Researcher: The binder covers a patch of helices and adjoining loops on an Lrp/AsnC ligand binding domain-containing protein from a Thermoplasmatota archaeon.

The target is: MIKVENEEEYEEVLSSYYEGRGVSSLISLEIDTKEADGVAKDLADFDNVEDVLLVTGDVDLIVKARFKDYDHMKTFLTNEVSHFDGVEDVSSMMIVTTYKERGKLIEVEEDEEE

The starting antibody Fv is: VH: QVQLTESGPGLVAPSQSLSITCTVSGFSLDFGGVHWVRQPPGKGLEWLVVISGSGSTYYNSALKSRLSISKDNSKSQVFLKMNSLQTDDTAMYYCARLRSMGYWGQGTTLTVSS VL: DIELTQSPATLSVTPGDSVSLSCRASQSVRDSLHWYQQKSHESPRLLIKYANFLASGIPSRFSGSGSGTDFTLSINSVETEDFGMYFCQQSNSRLSTFGGGTKLEIK

Predicted structure:
């Protein structure tokens, strides 16, 4: 995991890169164990959330979600997720390319050199 | 802080149409559904309709022909319209957020009377 | 549509009593069953979500149990502020429904 030394500059780069493309992310949540199932069910109510998985290991939930752009994702993480009881830590990874999903190979369009 | 506030006309004649507005703050209408629920005086709660973050709508089947719901995300407003009002549509009308409805407005009273 | 039947319709008790309120669904709602309290002239207040998760700020004397079609709200040692209406709500699908309610009143 690469930490951002200049958060403002990093966010500007990501926002510019994803403008108009849509954003998919994997979001990891650490949650008080007794609250995790209830939070998962509330998260499943969001249309932009594609998957909610209760997992073992260092985190409790893995959430795959879709957003219009980077700023839309940032708002979800800071304003929606922060309101759930028991959430102790949140991290996210933006998905660059999906090669296979739900057992189905995804055709990756060839990009022409620009 | 999540808040929902309903506003409406108060008194409406039979056969006319109702328009009521739910104004929200503390969350984005891009995420999570907003529901309408009504309660006639001295009676129980009746679920009416939901509009999701993506704009999908789902209606109480008994009332579907008379209801419509829409929203304006930029104004943080959800709109309920009900046609062909009758006196038994007299009720308190609430908007609420999320499937588990943890956030409710204060309600707005509609009286349908000649 | 999924029907929710609450019983009893009215429950008269003395403060300090422990009580159980029933909600029965016409078909399985799994654990997507929520409980609300409503006092006169107030909006409903979420007590229990997803059958047995206590909502934020709700006293521990409230608890929920059940799954599928049979659900129970329990109040251990009823306090005077607990009198009012109690409703169950299912959210197993996009089409939600409420039960008819149970009135909890002072004996």
């Amino acid at each position: 995991m690469i930490k951002v030394e200049n958060e403002e500059e990093y966010e500007e780069v990501l926002s510019s890169y994803y403008e108009g493309r849509g954003v998919s992310s994997l979001i990891s949540l650490e949650i008080d164990t007794k609250e995790a199932d209830g939070v998962a069910k509330d998260l499943a109510d969001f249309d932009n959330v594609e998957d909610v998985l209760l997992v073992t290991g260092d985190v409790d939930l893995i959430v795959k979600a879709r957003f219009k752009d980077y700023d839309h994702m940032k708002t979800f993480l800071t304003n929606e997720v922060s309101h759930f009881d028991g959430v102790e830590d949140v991290s996210s990874m933006m998905i660059v390319t999906t090669y296979k999903e739900r057992g189905k190979l995804i055709e990756v369009e060839e990009d022409e050199e620009e | 802080q999540v808040q929902l506030t309903e506003s409406g006309p108060g008194l409406v004649a039979p056969s006319q149409s109702l328009s009521i507005t739910c104004t929200v703050s503390g969350f984005s209408l891009d995420f999570g559904g907003v529901h309408w629920v009504r309660q006639p005086p001295g009676k129980g709660l009746e679920w009416l309709v939901v509009i999701s973050g993506s704009g999908s709508t789902y209606y109480n089947s008994a009332l579907k022909s008379r209801l419509s719901i829409s929203k304006d995300n930029s104004k943080s407003q959800v709109f309920l319209k009900m046609n062909s009002l009758q006196t038994d549509d007299t009720a308190m009308y609430y908007c609420a957020r999320l499937r588990s409805m943890g956030y409710w407005g204060q309600g707005t009273t509609l009286t349908v009377s000649s | 549509d999924i029907e929710l039947t609450q019983s009893p319709a009215t429950l008269s008790v003395t403060p300090g009593d422990s009580v159980s309120l029933s909600c029965r669904a016409s078909q399985s709602v799994r654990d997507s069953l929520h409980w609300y309290q409503q006092k006169s002239h107030e909006s409903p207040r979420l007590l229990i979500k997803y059958a047995n998760f206590l909502a934020s700020g709700i006293p521990s004397r409230f608890s929920g149990s059940g799954s599928g079609t049979d659900f129970t709200l329990s109040i251990n040692s009823v306090e005077t502020e607990d009198f009012g209406m109690y409703f169950c709500q299912q959210s197993n699908s996009r089409l939600s429904t409420f039960g008819g309610g149970t009135k909890l009143e002072i004996k």

Modeller: All structures and binding effects here are computed, with no experimental test. Numbering is sequential along each chain. Binder residues are marked heavy or light; the rest are the target's. Each trial builds on the reference, the best design so far, and is compared with it.

Researcher: What about heavy G53K with light K49L? The glycine's backbone hydrogen-bonds to Asp47, and the lysine forms a salt bridge with Asp42.

Modeller: The pair is predicted to weaken binding greatly, and no reliable complex emerges. Leucine cannot pair with an acid, and the new lysine may crowd its loop.

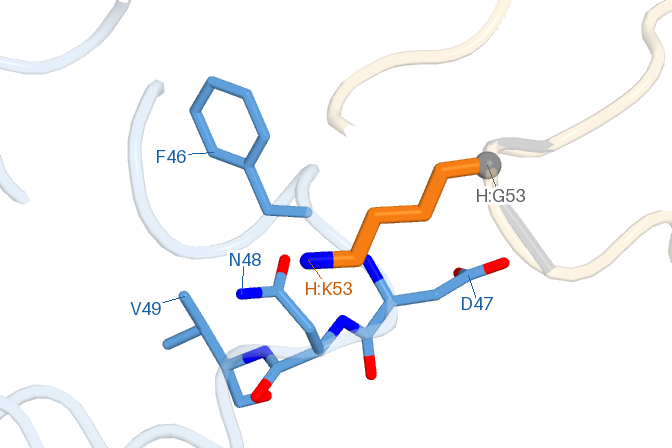
Heavy G53K is overlaid on the reference pose near Asp47, with the old residue gray, the new orange and the target's residues blue. These views use one predicted model apiece and draw its polar contacts as dashes; the description keeps to bonds found in a majority of the models.

Researcher: And heavy F31Y with light Y50D? Heavy Phe31 nestles among Phe46, Asn48, Phe67, His72, Phe76 and Glu80. Light Tyr50 lies against Lys41 and Asp42, hydrogen-bonding to both.

Modeller: This comes out far behind in the prediction, with no dependable placement. Burying a hydroxyl among aromatic rings could be costly, as could putting an acid beside Asp42.

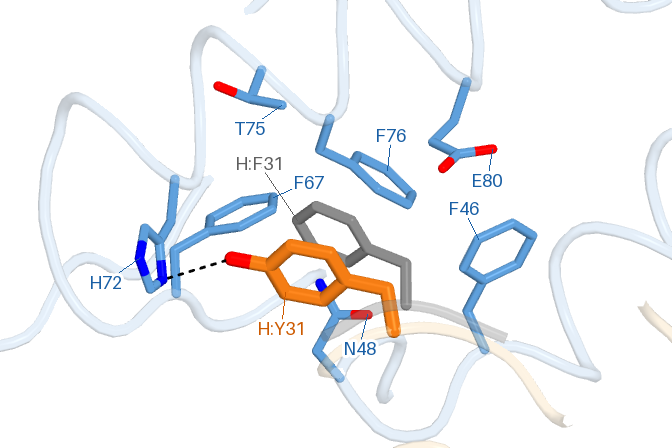
Heavy F31Y is shown among Phe46, Phe67, His72 and Phe76.

Researcher: Suppose light Y50D comes with heavy F31A and light S56K, whose serine hydrogen-bonds to Asp85?

Modeller: The calculation strongly disfavors that and leaves the contacts uncertain. Alanine probably leaves the aromatic pocket empty, though the aspartate is again a suspect.

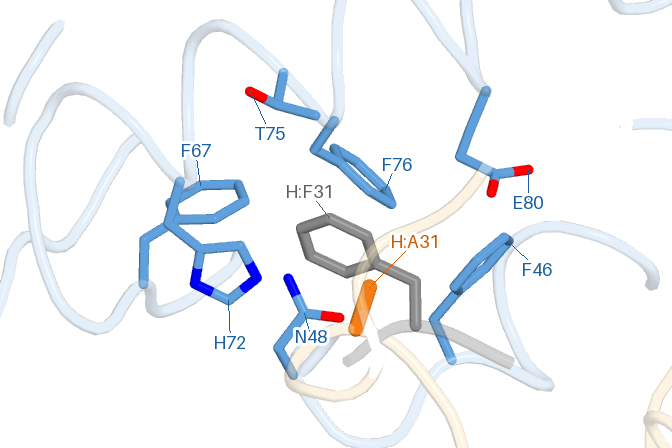
Heavy F31A is shown with Phe46, Phe67 and Phe76.

Researcher: What of heavy S28A, heavy R99K and light Y50F? The serine's backbone bonds to Glu80, the arginine pairs with Asp45, and the tyrosine holds Lys41 and Asp42.

Modeller: They are predicted to weaken binding. The alanine only grazes Glu80, the lysine meets Asp45 without a salt bridge, and the phenylalanine rests on Lys41 without hydrogen bonds. These losses seem to outweigh a new backbone bond between heavy Phe31 and Asp47.

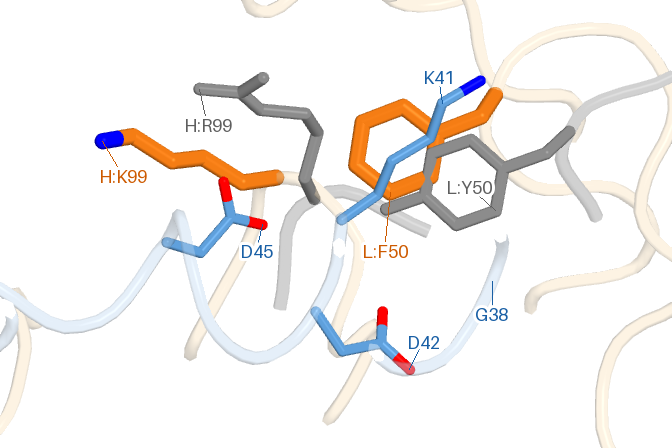
Light Y50F and heavy R99K appear beside Lys41, Asp42 and Asp45.

Researcher: How about heavy G26E, heavy S56N and light S56K? The glycine brushes His83, the heavy serine has no steady partner, and the light serine bonds to Asp85.

Modeller: This comes out ahead in the prediction and becomes the reference. Light Lys56 lies against Asp85, while both heavy substitutions only skim the target. Elsewhere, heavy Val2 meets His83 and light Arg94 pairs with Asp45. Positive charge plausibly suits this acidic surface, but no substitution can be credited alone.

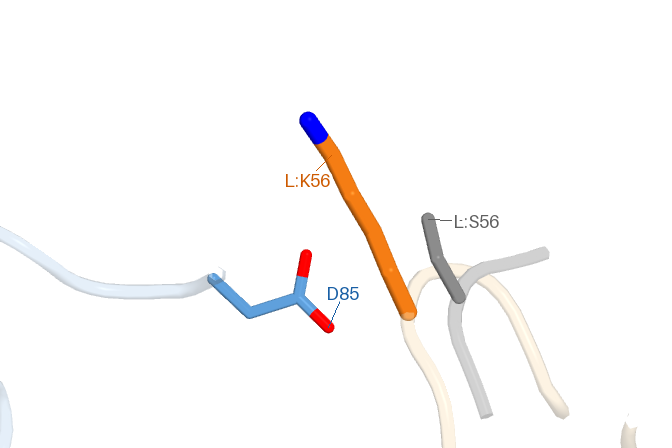
Light S56K is shown beside Asp85.

Researcher: Next come heavy F27W, G32T and R99S. The phenylalanine grazes Asn79 and Glu80, the glycine grazes Phe46, and the arginine bridges to Asp45.

Modeller: Predicted binding is about unchanged, so the reference stays. The tryptophan brushes Glu80, the threonine rests on Phe46, and the serine hydrogen-bonds to Asp45. The new contacts may offset lost salt bridges, including those of light Arg94.

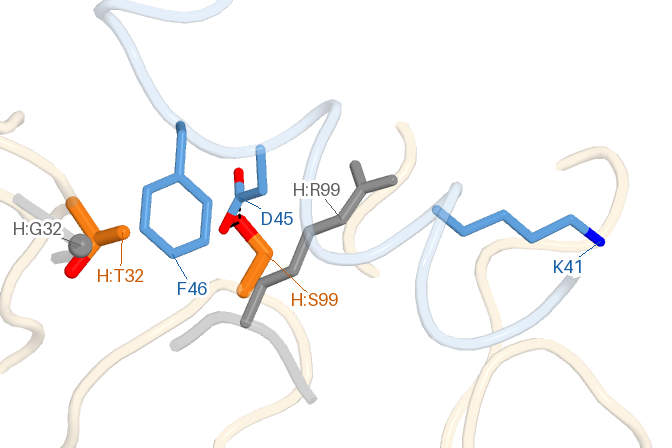
Heavy R99S and G32T appear with Asp45 and Phe46.

Researcher: And heavy S52I and S54A with light L54F? Both serines hydrogen-bond to Asp47; the leucine has no lasting contact.

Modeller: The calculation disfavors them. The isoleucine touches Val13 and Asp47, the alanine touches Tyr17, and the phenylalanine finds no partner. Nonpolar contact is probably a poor exchange for hydrogen bonds to a carboxylate.

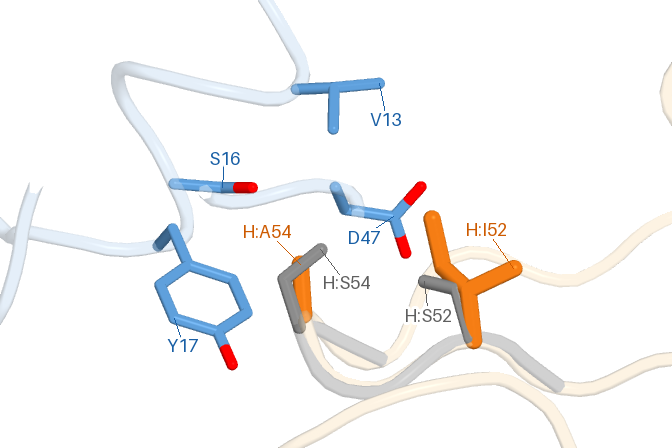
Heavy S54A and S52I appear near Val13, Tyr17 and Asp47, with the old binder overlaid on the new pose.

Researcher: What about heavy D30T, heavy S100T and light F53V? The aspartate touches His72, the serine bonds to Asp42, and the phenylalanine covers Asp37 and Gly38.

Modeller: That trial comes out behind in the prediction. Heavy Thr30 gains a hydrogen bond to His72, but heavy Thr100 scarcely reaches Asp42 and light Val53 loses contact. Valine may be too short to cover the helix surface that Gly38 leaves open.

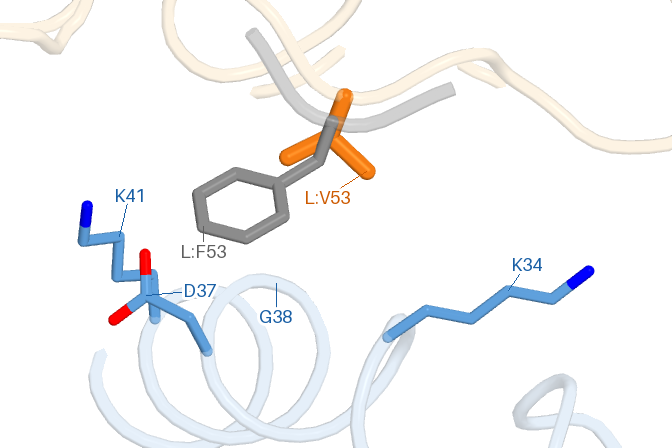
Light F53V is shown with Asp37 and Gly38.

Researcher: Take heavy S28A with light Y50I and F53N. The serine now skims Thr75 and Glu80, while the rings cover Asp37, Gly38, Lys41 and Asp42.

Modeller: Binding is predicted to weaken sharply. The isoleucine retains only Lys41, and the alanine and asparagine make glancing contacts. The binder shifts, and heavy Ser52 and Ser54 lose hydrogen bonds to Asp47, suggesting that the rings help position the whole Fv.

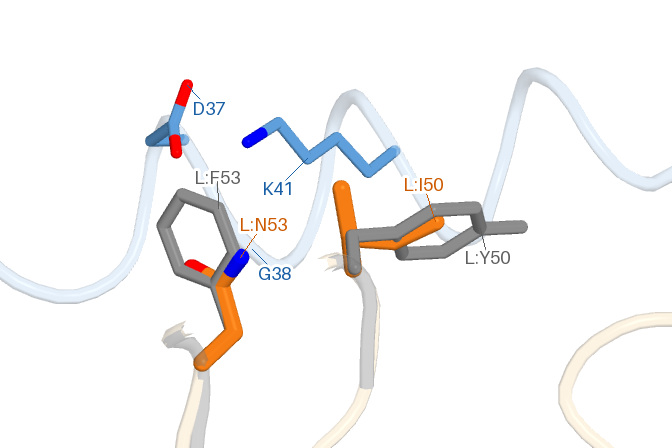
Light F53N and Y50I appear near Asp37, Gly38 and Lys41, with the old binder overlaid on the new pose.

Researcher: And heavy L98G with light K49L and Y50W? The leucine touches Phe46, the lysine Gly38 and Asp42, and the tyrosine Lys41 and Asp42.

Modeller: They are heavily disfavored by the calculation, which finds no convincing arrangement. Lost packing, a lost salt bridge or tryptophan's bulk could each contribute.

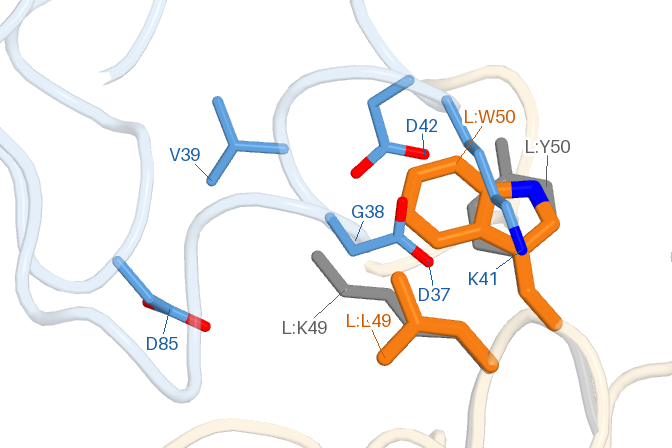
Light Y50W and K49L are overlaid on the reference pose near Lys41 and Asp42.

Researcher: What happens with heavy S52V and light D31V? The serine bonds to Asp47, and the aspartate pairs with Lys41.

Modeller: They come out behind in the prediction. The heavy valine rests against Asp47 and the light one hardly reaches Lys41. Both charged residues lose a polar partner, which is the likely cost.

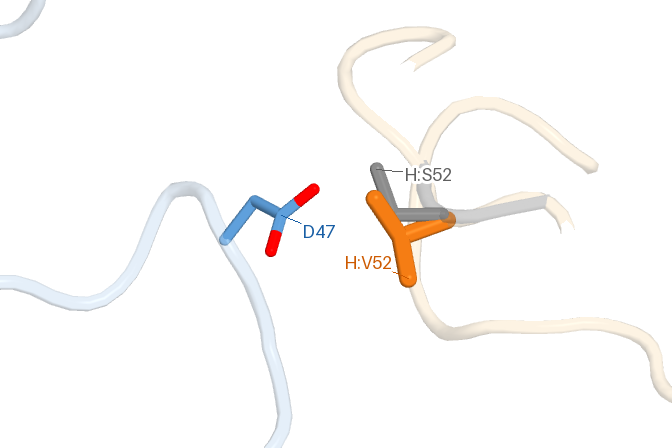
Heavy S52V appears beside Asp47, with the old binder overlaid on the new pose.

Researcher: How about heavy F27E and light R94D? The phenylalanine brushes Asn79 and Glu80; the arginine bridges to Asp45 and Asp47.

Modeller: This is predicted to weaken binding. The glutamate just grazes Asn79, and the aspartate has no stable contact. Two added acids probably suit this acidic patch poorly, especially when one removes salt bridges.

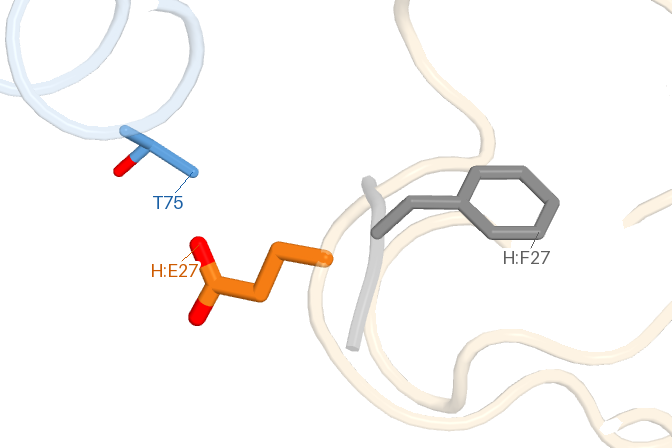
Heavy F27E appears near Thr75, with the old binder overlaid on the new pose.

Researcher: And heavy G102D with light K49R? The glycine has no steady contact; the lysine touches Gly38 and pairs with Asp42.

Modeller: The calculation favors the pair, and both enter the reference. The arginine keeps the salt bridge and also presses against Asp42, while the aspartate has no steady partner. Heavy Ser28 gains a bond to His72, and Asp47 trades heavy Ser52 for the backbones of heavy Phe31 and Gly53. Arginine's broad charged group may fit better, or the aspartate may act indirectly.

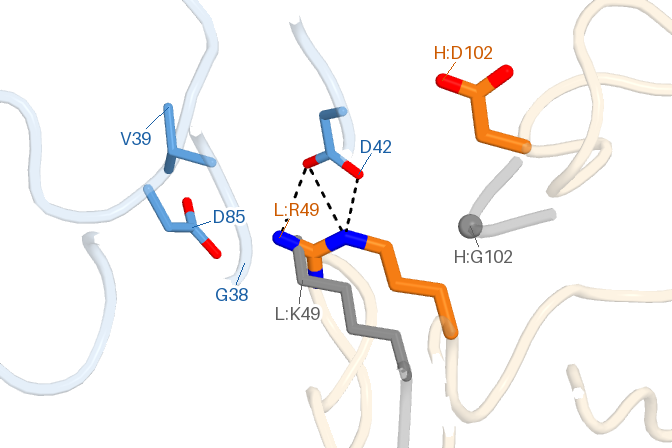
Light K49R and heavy G102D are shown with Gly38, Asp42 and Asp85.

Researcher: Consider heavy F31Y, heavy G32E and light F53G. Heavy Phe31 fills the aromatic pocket, the glycine brushes Asp47, and light Phe53 covers Asp37 and Gly38.

Modeller: This falls far behind in the prediction, without a trustworthy complex. A buried hydroxyl, an acid near Asp47 and a missing ring are all plausible causes.

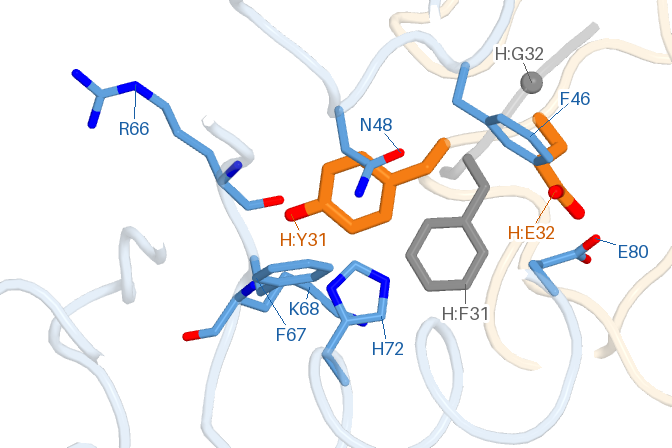
Heavy F31Y and G32E are overlaid on the reference pose near Phe46, Phe67 and His72.

Researcher: What of light Y50K and F53N? The tyrosine now rests only on Lys41, and the phenylalanine on Asp37 and Gly38.

Modeller: They are predicted to weaken binding greatly. The lysine touches Lys41 and bonds to its backbone, but the asparagine only skims the helix. Heavy Phe31 loses Phe46 and light Lys56 loses Asp85. New polar contacts from heavy Arg99 and Ser100 apparently cannot replace that packing.

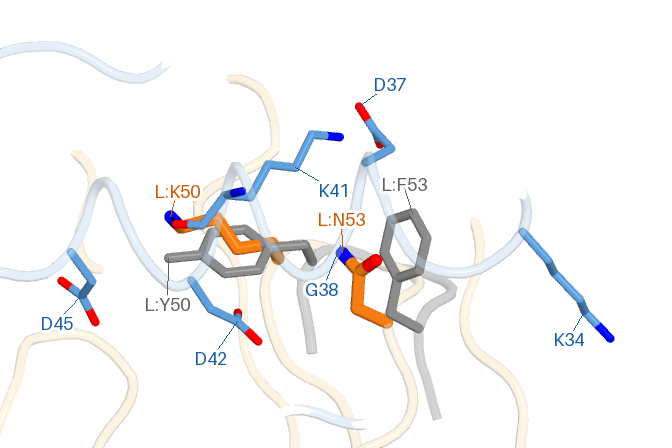
Light F53N and Y50K appear with Asp37, Gly38 and Lys41.

Researcher: And heavy G32R and L98R with light R49K? The old residues respectively graze Asp47, touch Phe46 and pair with Asp42.

Modeller: The calculation strongly disfavors this and cannot place the binder reliably. Earlier references tolerate light Lys49, so suspicion falls mainly on the bulky charges near Phe46.

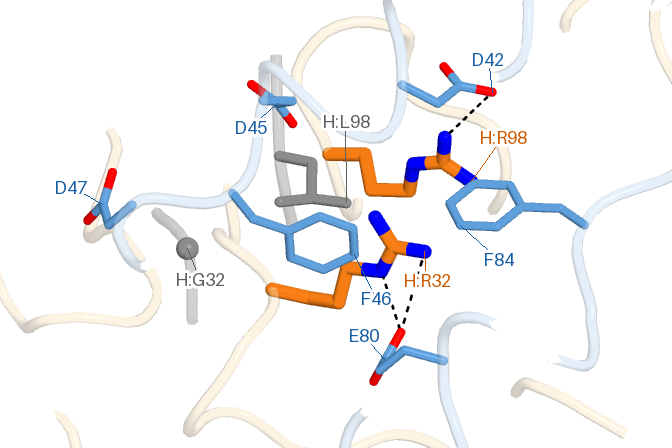
Heavy G32R and L98R are shown near Asp45, Phe46 and Asp47.

Researcher: How about light D31T and R49Y, where the old residues form salt bridges with Lys41 and Asp42?

Modeller: That comes out far behind in the prediction, with no credible pose. Neither replacement is charged, so losing both neighboring bridges is the likely reason.

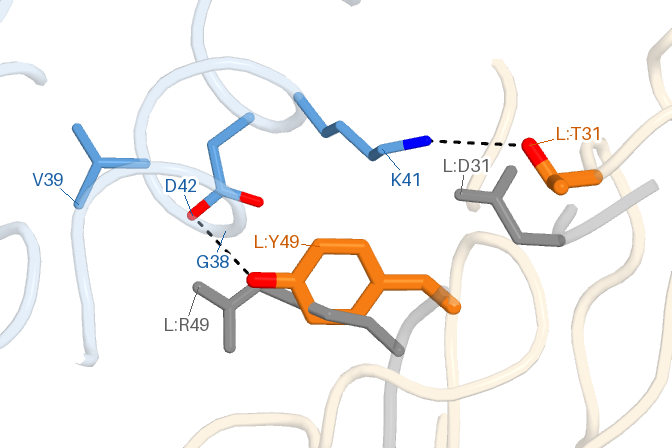
Light R49Y and D31T appear with Lys41 and Asp42.

Researcher: And heavy F27Y, F31M and R99K? Heavy Phe27 brushes Phe46 and Glu80, heavy Phe31 occupies the pocket, and the arginine pairs with Asp45.

Modeller: The prediction is roughly level, so the reference stands. The tyrosine stays peripheral, and methionine keeps the pocket contacts except Phe46, suggesting that a flexible hydrophobic chain can serve. The lysine touches Asp45 without a salt bridge, while light Lys56 gains one with Asp85.

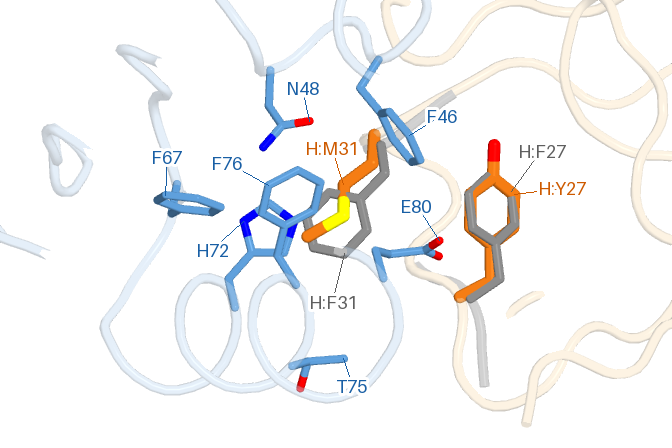
Heavy F31M and F27Y are shown with Phe46, Phe67, His72 and Phe76.

Researcher: Which design is best overall?

Modeller: The one carrying heavy G26E, S56N and G102D with light K49R and S56K, which together are predicted to strengthen binding greatly over the start.

Its sequence is: VH: QVQLTESGPGLVAPSQSLSITCTVSEFSLDFGGVHWVRQPPGKGLEWLVVISGSGNTYYNSALKSRLSISKDNSKSQVFLKMNSLQTDDTAMYYCARLRSMDYWGQGTTLTVSS VL: DIELTQSPATLSVTPGDSVSLSCRASQSVRDSLHWYQQKSHESPRLLIRYANFLAKGIPSRFSGSGSGTDFTLSINSVETEDFGMYFCQQSNSRLSTFGGGTKLEIK

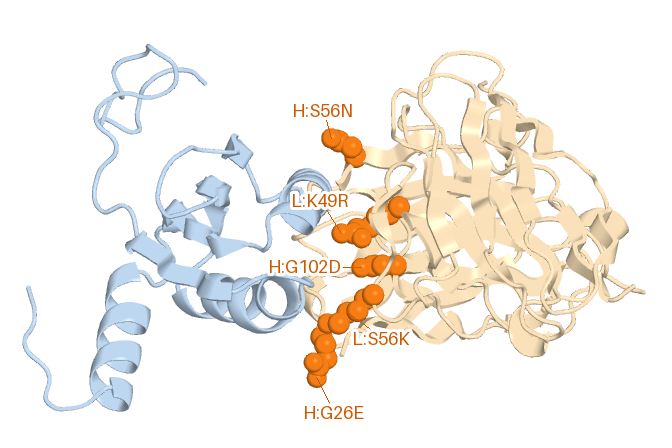
The final complex shows the target in pale blue and the binder in pale orange, with side chains changed from the start as orange spheres.

Researcher: So what does this target want from a binder?

Modeller: The substitutions come in groups, so each preference is an inference. The predictions favor a hydrophobic center: phenylalanine, or perhaps methionine, at heavy 31 against Phe67, His72 and Phe76, and heavy Leu98 against Phe46. They also favor light Tyr50 and Phe53 lying along the helix from Asp37 to Lys41.

Around these, they favor complementary charges: light Arg49 at Asp42, light Asp31 at Lys41, light Lys56 near Asp85, and arginine over aspartate at light 94. Asp47 appears to prefer hydrogen-bond donors, while heavy 99, facing Asp45, is more forgiving. Heavy Arg97 pairs with Glu80 but is never varied.

The calculation disfavors designs that strip the light-chain rings, put charges beside Phe46, turn acids toward Asp42 or Asp45, or swap the polar partners of charged residues for nonpolar ones.